# Side-chain swaps in an antibody against a peroxiredoxin

Our target is a bacterial thioredoxin-dependent peroxiredoxin.

Target sequence: MRAETGKQAPDFTLQNQDGKQVSLSDYKGQNVVLYFYPKDMTPGCTNEACDFRDNKEKFSDLDAVIIGISPDPVESHQKFIDKHELPFMLLADENHKIAEDYGVWNDGIERSTFIIDKEGNLQKEFRKVKVEGHVEEALEYLRKAS

Starting antibody Fv: VH: QVQLQESGPGLVKPSETLSLTCTVSGFSYTIYYDHWVRQAPGKGLEWLGVIDFSGITAYNTPFTSRLTISVDTSKNQFSLKLSSVTAADTAVYYCARQDHTGEIHWGQGTLVTVSS VL: EIVLTQSPDFQSVTPKEKVTITCRASQSVSYFLHWYQQKPDQSPKLLIKHATELLSGIPSRFSGSGSGTDFTLTINSLEAEDAATYYCQQSFFTPWTFGQGTKLEIK

Co-folded model of the target and the binder:
């Protein structure tokens, strides 16, 4: 299944930073800001996660949850969250299968963000994302779509 | 076959800026992390910093005021500038590129001597 | 900053014997621990990535084990060409850090 705007976002079940299984379909009824990033603890990925963290309440005001995905394992995500006090979950896609389903695997993760509506439909794809200004870009999309 | 080669002056005067370039060949991936590491004579390895493929950097704390790392993706090159050098900065400087699988490709190293 | 402490600092060994080098991290680095061999006047050569994964082209007498805070590099049946300095390195946190090195000499 491939991610395509206007259709159901590909479902998945992955472990979060606590080793608990999480499915995308569990979040029907909320907007989901699903972002893919290459690797925990690296310069760009740290900046992006911290930008999402610093704007978490604005996403909550728009009835949106933030979910991050990378190929890093559960323990890596736990440490990344702890170090930077990230108030959202990170999912472990170690075999990069979900990145492939979303079309963001190209010998590593191409930084991307997907806006998924309350019915589970993919509304917006941000691909080859540059970190600077991106979180505000996502917020503006959500404000206009609501 | 991936090859990394350091280039730049082997001798730098105290208080001046040490400047090195790493040229990468045989590498076609778009996601990578470029590092500089050094080894003073008879000492262990010391990580200086990293620049990712999009130009975002992180520096080791002792070097944050003196170190600039940059990348030129069109030339498949990345560079190091270390300002206000002293004799303590004499070392073999290594460039390294980490690919998306975590494999690290090292340059051969170049000795930079800081001397009057 | 994660401190990596290797043991021993130096070892003189007889060919064909088993050699064990340890690396202890000051806090967990999961499996993001790597082993390098460095011969005089050469760049570090990656032997083992992610604690246990032997790189292509590295002799099978080299192996790695451990996770978290305690890691071991083993050379089963030492060869003369294995005389070198060995470093562990962690990539779990920035800054990357290296062990102080273990110099291995042949008797």
């Amino acid at each position: 299944m491939r991610a395509e705007t206007g259709k159901q976002a590909p479902d998945f079940t992955l472990q979060n930073q606590d080793g608990k299984q999480v499915s995308l379909s569990d979040y029907k009824g909320q907007n989901v800001v699903l972002y893919f990033y290459p690797k925990d603890m690296t310069p760009g990925c740290t900046n992006e996660a911290c930008d999402f963290r610093d704007n978490k309440e604005k996403f909550s005001d728009l009835d949106a949850v933030i979910i991050g995905i990378s190929p890093d394992p559960v323990e890596s995500h736990q440490k990344f969250i702890d170090k930077h006090e990230l108030p959202f979950m990170l999912l472990a896609d170690e075999n990069h299968k979900i990145a492939e389903d979303y079309g963001v695997w190209n010998d590593g993760i191409e930084r991307s963000t997907f806006i998924i509506d309350k019915e589970g439909n993919l509304q917006k794809e941000f691909r080859k994302v540059k970190v600077e200004g991106h979180v505000e870009e996502a917020l503006e999309y959500l404000r206009k779509a609501s | 076959q991936v090859q990394l080669q350091e280039s730049g002056p082997g001798l730098v005067k105290p208080s001046e800026t040490l400047s090195l370039t790493c040229t990468v060949s045989g590498f076609s991936y778009t996601i990578y992390y470029d590092h500089w590491v050094r080894q003073a004579p008879g000492k262990g390895l010391e990580w200086l910093g990293v620049i990712d493929f999009s130009g975002i950097t992180a520096y080791n704390t002792p070097f944050t005021s003196r170190l600039t790392i940059s990348v030129d993706t069109s030339k498949n090159q990345f560079s190091l500038k270390l300002s206000s050098v002293t004799a303590a900065d004499t070392a073999v400087y290594y460039c390294a590129r980490q690919d998306h699988t975590g494999e690290i490709h090292w340059g051969q190293g170049t000795l930079v001597t800081v001397s009057s | 900053e994660i401190v990596l402490t290797q043991s021993p600092d130096f070892q003189s060994v007889t060919p064909k014997e088993k050699v064990t080098i340890t690396c202890r991290a000051s806090q967990s680095v999961s499996y993001f621990l790597h082993w390098y061999q460095q011969k005089p006047d050469q760049s570090p050569k990656l032997l083992i990535k992610h604690a246990t994964e032997l790189l292509s082209g590295i002799p099978s007498r080299f192996s790695g084990s451990g996770s978290g805070t305690d890691f071991t590099l083993t050379i089963n049946s030492l060869e003369a060409e294995d005389a070198a300095t060995y470093y562990c390195q962690q990539s779990f946190f920035t800054p990357w850090t290296f062990g102080q090195g273990t110099k291995l000499e042949i008797k």

Every structure and binding outcome here is a computer prediction rather than a measurement.

## The contacts around target G108, P43 and P73

We begin with HC H100->K (HC and LC are the binder's heavy and light chains, each numbered sequentially). For this variant, predicted binding strength shrinks sharply from that of the starting design, our incumbent. HC H100, in CDR-H3, rests against target W105, D107 and G108. With lysine, the complex has no reliable arrangement. You might expect a positive charge to suit target D107, but the compact ring seems to offer something a flexible chain cannot.

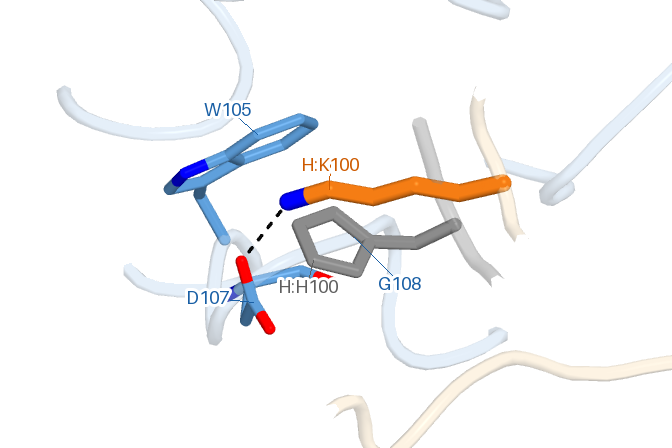
HC H100->K beside target W105, D107 and G108, with the old side chain gray, the new one orange and target residues blue. Only one of the repeated predictions is pictured each time, with dashes for its possible hydrogen bonds; the text goes by what most predictions agree on, which may be fewer bonds.

Next, HC V50->M with LC S28->H: predicted binding deteriorates badly versus the incumbent. HC V50, in CDR-H2, sits against target P43, while LC S28, in CDR-L1, hydrogen-bonds to target E75. Both replacements are larger, so crowding is plausible, but their placement is uncertain and we cannot divide the blame.

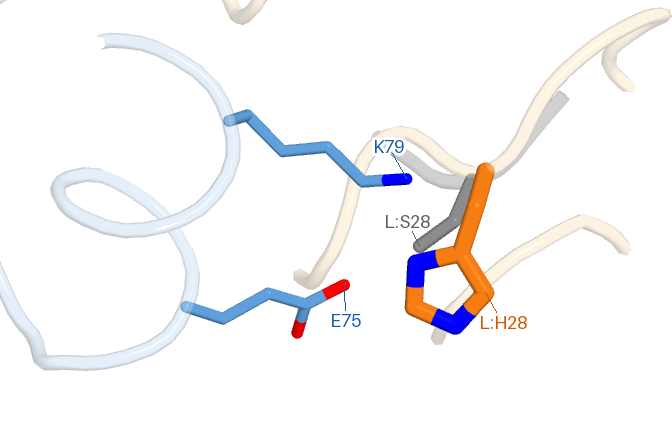
LC S28->H, laid onto the incumbent's pose, with target E75 and K79.

The design combining HC I31->V and LC T94->A is predicted to perform far worse against the target than the incumbent. HC I31, in CDR-H1, lies against target G108 and I109, and LC T94, in CDR-L3, only grazes target M41 and K83. One swap trims a carbon and the other removes a methyl and a hydroxyl. Without a trustworthy structure, we cannot tell which loss matters.

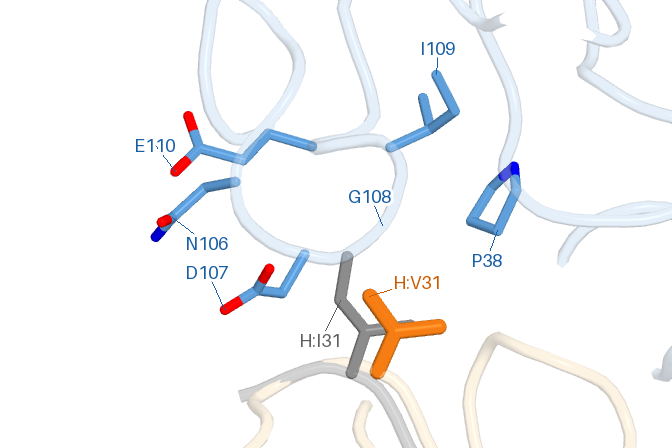
HC I31->V with target P38 and the stretch from N106 to E110.

Now take HC I31->D with LC F32->Y. This form is expected to grip the target much less tightly. Aspartate puts a charge where isoleucine offers a nonpolar surface to target G108 and I109. Tyrosine adds a hydroxyl to the CDR-L1 ring that leans on target P73. Either polar group could be costly to bury, though the modelled complex is too uncertain to show it.

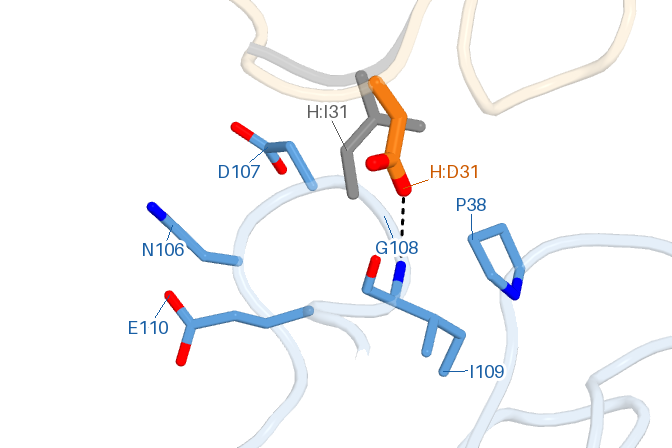
HC I31->D with target P38, G108, I109 and their neighbors.

We return to CDR-H3 for HC H100->N, and the computed outcome is a strongly destabilized complex. Asparagine can mimic some of histidine's hydrogen bonding, yet no dependable pose emerges. Together with the lysine result, this suggests that the ring's fit against target W105, D107 and G108 counts for more than polarity alone.

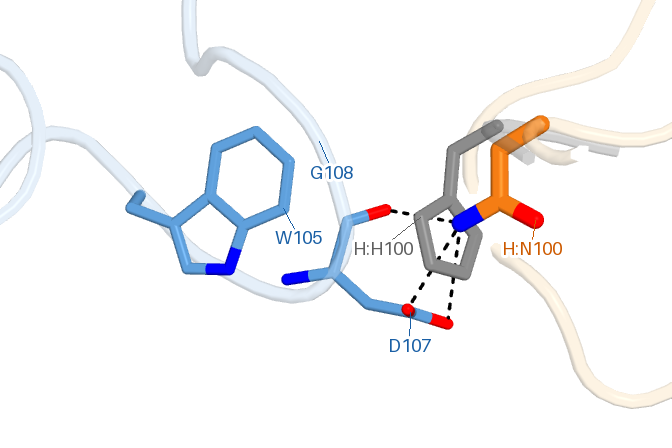
HC H100->N with target W105, D107 and G108.

With LC F32->I in place, the binder is predicted to underperform the incumbent, though less severely than the earlier designs. Phenylalanine meets target P73, and aromatic faces often pair well with proline rings. We cannot place the isoleucine with confidence, but hydrophobicity alone appears insufficient. The starting design remains the incumbent.

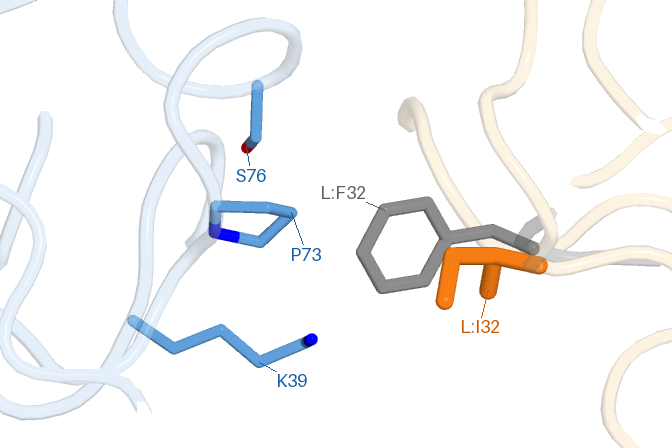
LC F32->I with target K39, P73 and S76.

## CDR-H2 and CDR-H1

For the variant pairing HC I31->V with HC I56->F, predicted binding strength shrinks a great deal. In the incumbent, HC I31 covers target G108 and I109, while HC I56, in CDR-H2, nestles against target P43, G44 and V131. We are taking bulk from one patch and adding it to another. The resulting structure is unreliable, so contacts cannot tell us whether the trouble lies in one swap or in the combination.

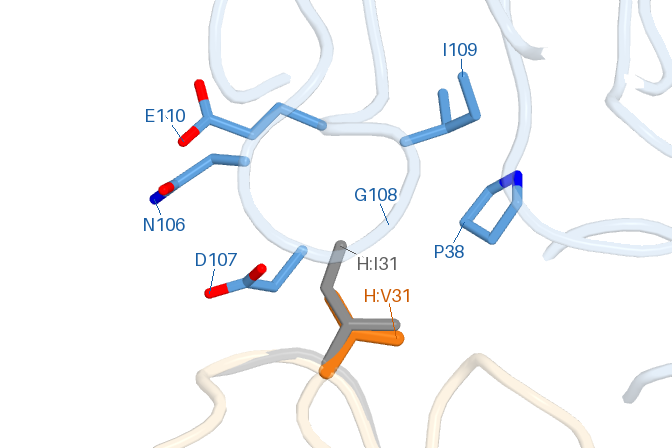
HC I31->V, laid onto the incumbent's pose, with target P38 and N106 through E110.

Now a single swap, HC S54->E: predicted binding improves over the incumbent. The serine, in CDR-H2, has no lasting contact with the target, whereas glutamate forms a salt bridge with target R111. The longer, negatively charged side chain probably helps by reaching a positive partner without giving up an existing interaction. We carry this swap forward in a new incumbent.

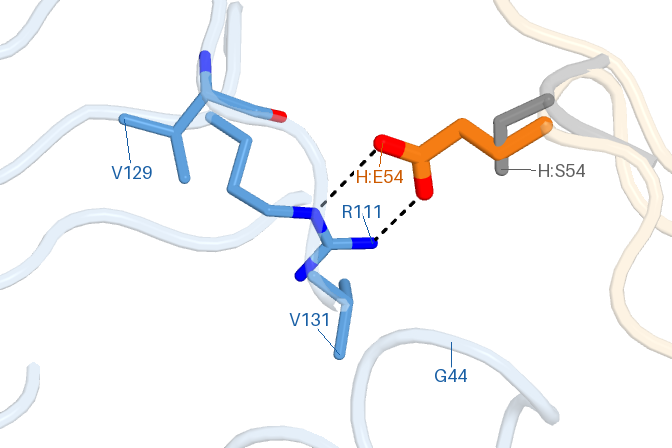
HC S54->E with target G44, R111, V129 and V131.

On that background we try HC I31->V alone, and this form is predicted to perform about on a par with the incumbent. Valine keeps the contact with target G108 and lets go of I109, so a slightly smaller nonpolar side chain seems adequate here. That casts some suspicion on its earlier partners, LC T94->A and HC I56->F. But those designs lack the salt bridge to target R111, so the comparison is not clean. The incumbent keeps its isoleucine.

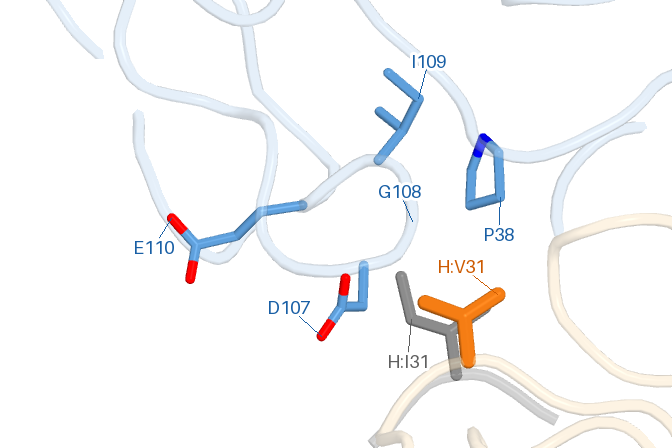
HC I31->V with target P38, D107, G108, I109 and E110.

## The light-chain loops, with CDR-H2 and CDR-H3

Across the interface, the LC F93->D form of the binder is expected to grip the target much more tightly. Phenylalanine, in CDR-L3, lies against target M41, K79 and K83. Aspartate gives up the methionine but stays against both lysines and forms a salt bridge with each. Nearby, LC Q27 gains a hydrogen bond to target K79.

Notice that a ring can cover the hydrocarbon stems of lysines, but it cannot balance their charges. A carboxylate can, which is the likely reason a smaller side chain does so much better. Our new incumbent carries both HC S54->E and LC F93->D.

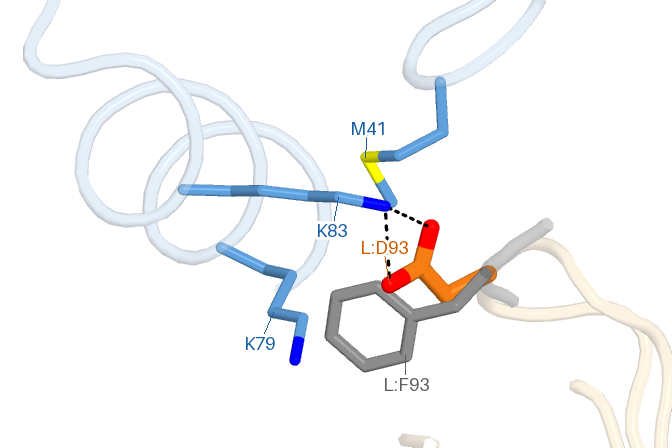
LC F93->D with target M41, K79 and K83.

Next come HC T57->M and LC F32->H, and the computed outcome is a far less stable complex than the incumbent's. HC position 57 only brushes target P43, whether it holds threonine or methionine. The visible changes are in the light chain, where histidine fails to keep phenylalanine's hold on target P73. LC Y31 also loses P73, LC F92 comes away from target E75, and LC D93 loses its salt bridge to target K79 while picking up a contact with M41. This pattern hints that LC F32 helps seat its neighbors, although neither swap is tested alone.

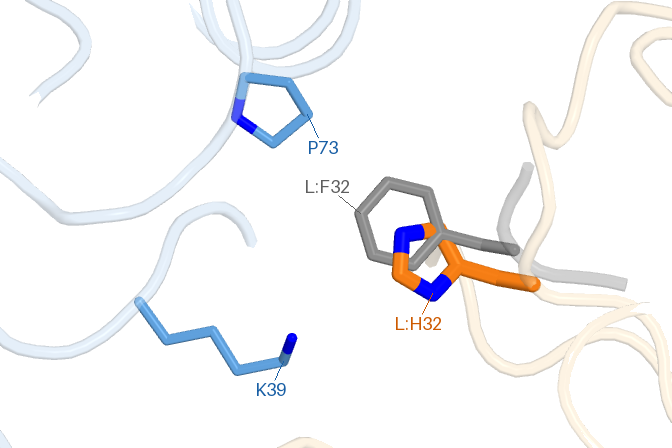
LC F32->H with target K39 and P73.

With HC E54->T and HC H100->Q in place, the binder is predicted to underperform the incumbent by a wide margin. Threonine is short and uncharged, and the salt bridge to target R111 disappears. Glutamine still touches target D107 but loses W105 and G108. Elsewhere, HC Y33 leaves target K39 and LC F92 gains a contact with target M41. Both swaps plausibly cost something, since earlier single swaps favor glutamate over serine at HC 54, and histidine over lysine or asparagine at HC 100.

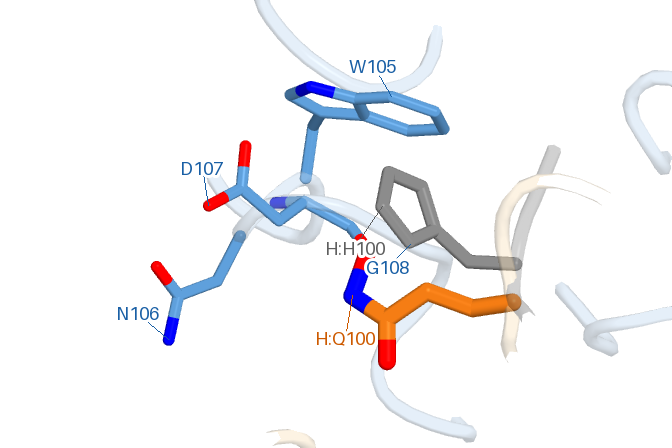
HC H100->Q with target W105, N106, D107 and G108.

For the design with LC F92->T and LC D93->P, predicted binding strength falls steeply. The ring of LC F92 spans target E75, S76 and K79, and threonine holds on to none of them. Proline touches target M41 but cannot form the salt bridges to K79 and K83, and it may also constrain the loop. LC S28 gains a backbone hydrogen bond to target K79 as LC Q27 loses its own bond to that lysine. Even the heavy chain is affected, with HC I31 losing target I109 and HC Y33 losing target K39. This design alone cannot tell us how much each swap costs.

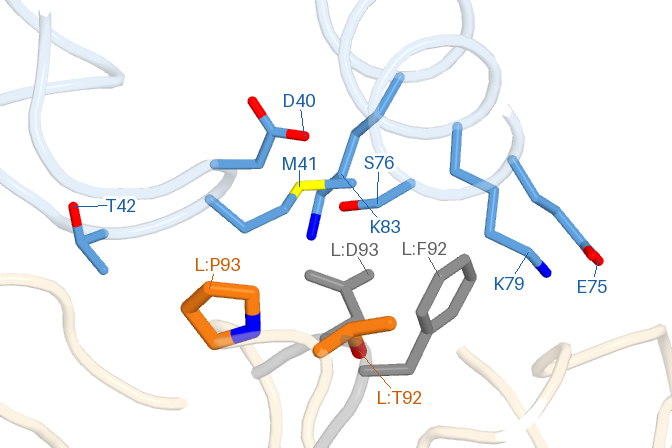
LC F92->T and LC D93->P with target M41, E75, S76, K79, K83 and their neighbors.

Then LC D93->S by itself: predicted binding deteriorates severely versus the incumbent. Like proline, serine settles against target M41 and makes neither salt bridge, and LC F92 loses its contact with target E75. This is a useful comparison, because serine is also small and polar. Its poor showing suggests that the benefit of aspartate comes from its charge, rather than simply from removing a bulky ring. We keep LC D93.

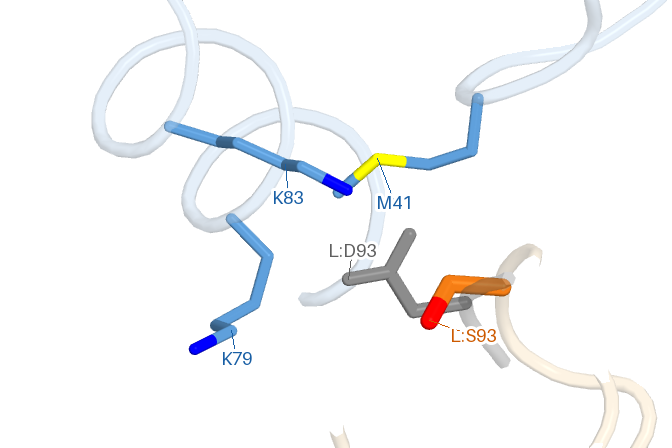
LC D93->S with target M41, K79 and K83.

## CDR-H2 around target P43

The design combining HC I56->F and HC A58->E is predicted to perform better against the target than the incumbent. In the incumbent, HC I56 touches target P43 and G44. Phenylalanine keeps both and extends to target N47 and V131. HC A58 just skims target P43, and glutamate makes similarly glancing contacts with target M41, P43 and K83, with no salt bridge.

The broader ring may cover this patch more fully, and the added negative charge may suit the neighborhood of target K83, but we cannot credit either swap alone. Remember, too, that HC I56->F fares very poorly alongside HC I31->V on the starting design, so context seems to matter. We carry both new swaps forward.

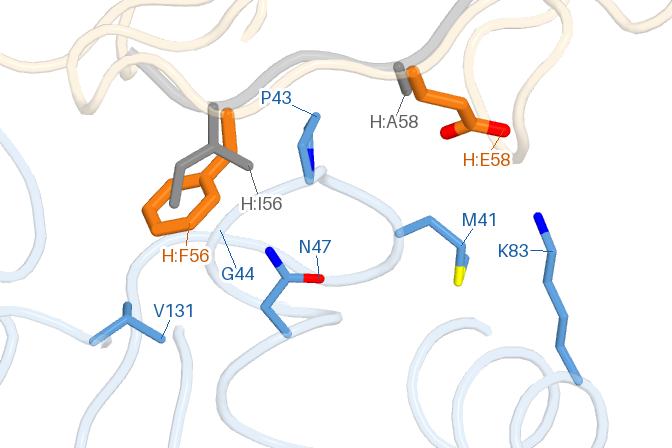
HC I56->F and HC A58->E with target M41, P43, G44, N47, K83 and V131.

## The interface as a whole

That last design is the best of the series. It differs from the start by HC S54->E, HC I56->F, HC A58->E and LC F93->D. Its predicted binding is far better than the starting design's, and its interface is modelled with confidence.

Final antibody Fv: VH: QVQLQESGPGLVKPSETLSLTCTVSGFSYTIYYDHWVRQAPGKGLEWLGVIDFEGFTEYNTPFTSRLTISVDTSKNQFSLKLSSVTAADTAVYYCARQDHTGEIHWGQGTLVTVSS VL: EIVLTQSPDFQSVTPKEKVTITCRASQSVSYFLHWYQQKPDQSPKLLIKHATELLSGIPSRFSGSGSGTDFTLTINSLEAEDAATYYCQQSFDTPWTFGQGTKLEIK

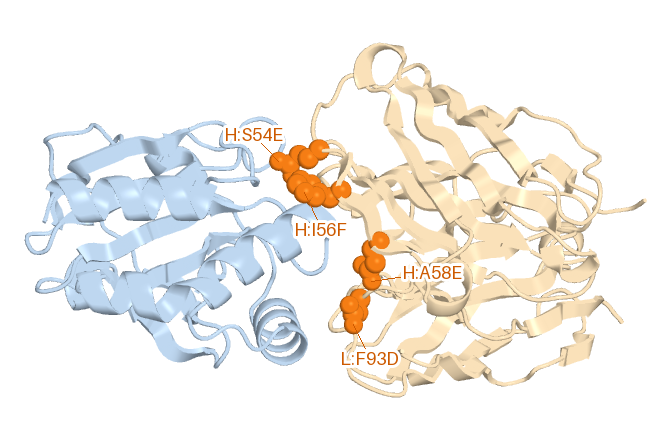
The whole final complex, with the target pale blue, the binder pale orange and the side chains that differ from the start as orange spheres.

So what does this target want from a binder? Most clearly, the predictions favor acidic side chains facing its positive charges: aspartate at LC 93 for target K79 and K83, and glutamate at HC 54 for target R111. Each is supported by a single swap.

They also favor rings at several positions. LC F32 meets target P73, LC F92 lies along target E75, S76 and K79, and HC H100 rests on target D107 and G108. Around target P43, the preferred design has valine at HC 50, phenylalanine at HC 56 paired with glutamate at HC 58, and HC D52 hydrogen-bonding to the backbone of target G44. At HC 31, a branched nonpolar side chain suits target G108, and valine does about as well as isoleucine when HC E54 is present. Polar residues complete the interface, with LC Q27 hydrogen-bonding to target K79, LC S28 to target E75, and LC T94 making a backbone hydrogen bond with target K83.

The predictions argue against giving up the charge at LC 93 or HC 54, exchanging HC H100 for lysine or an amide, and replacing LC F32 with isoleucine. They also disfavor polar rings at LC 32, a small residue at LC 92, alanine at LC 94, a charge at HC 31 and extra bulk at HC 50 or LC 28, though those warnings come only from paired swaps and are less certain.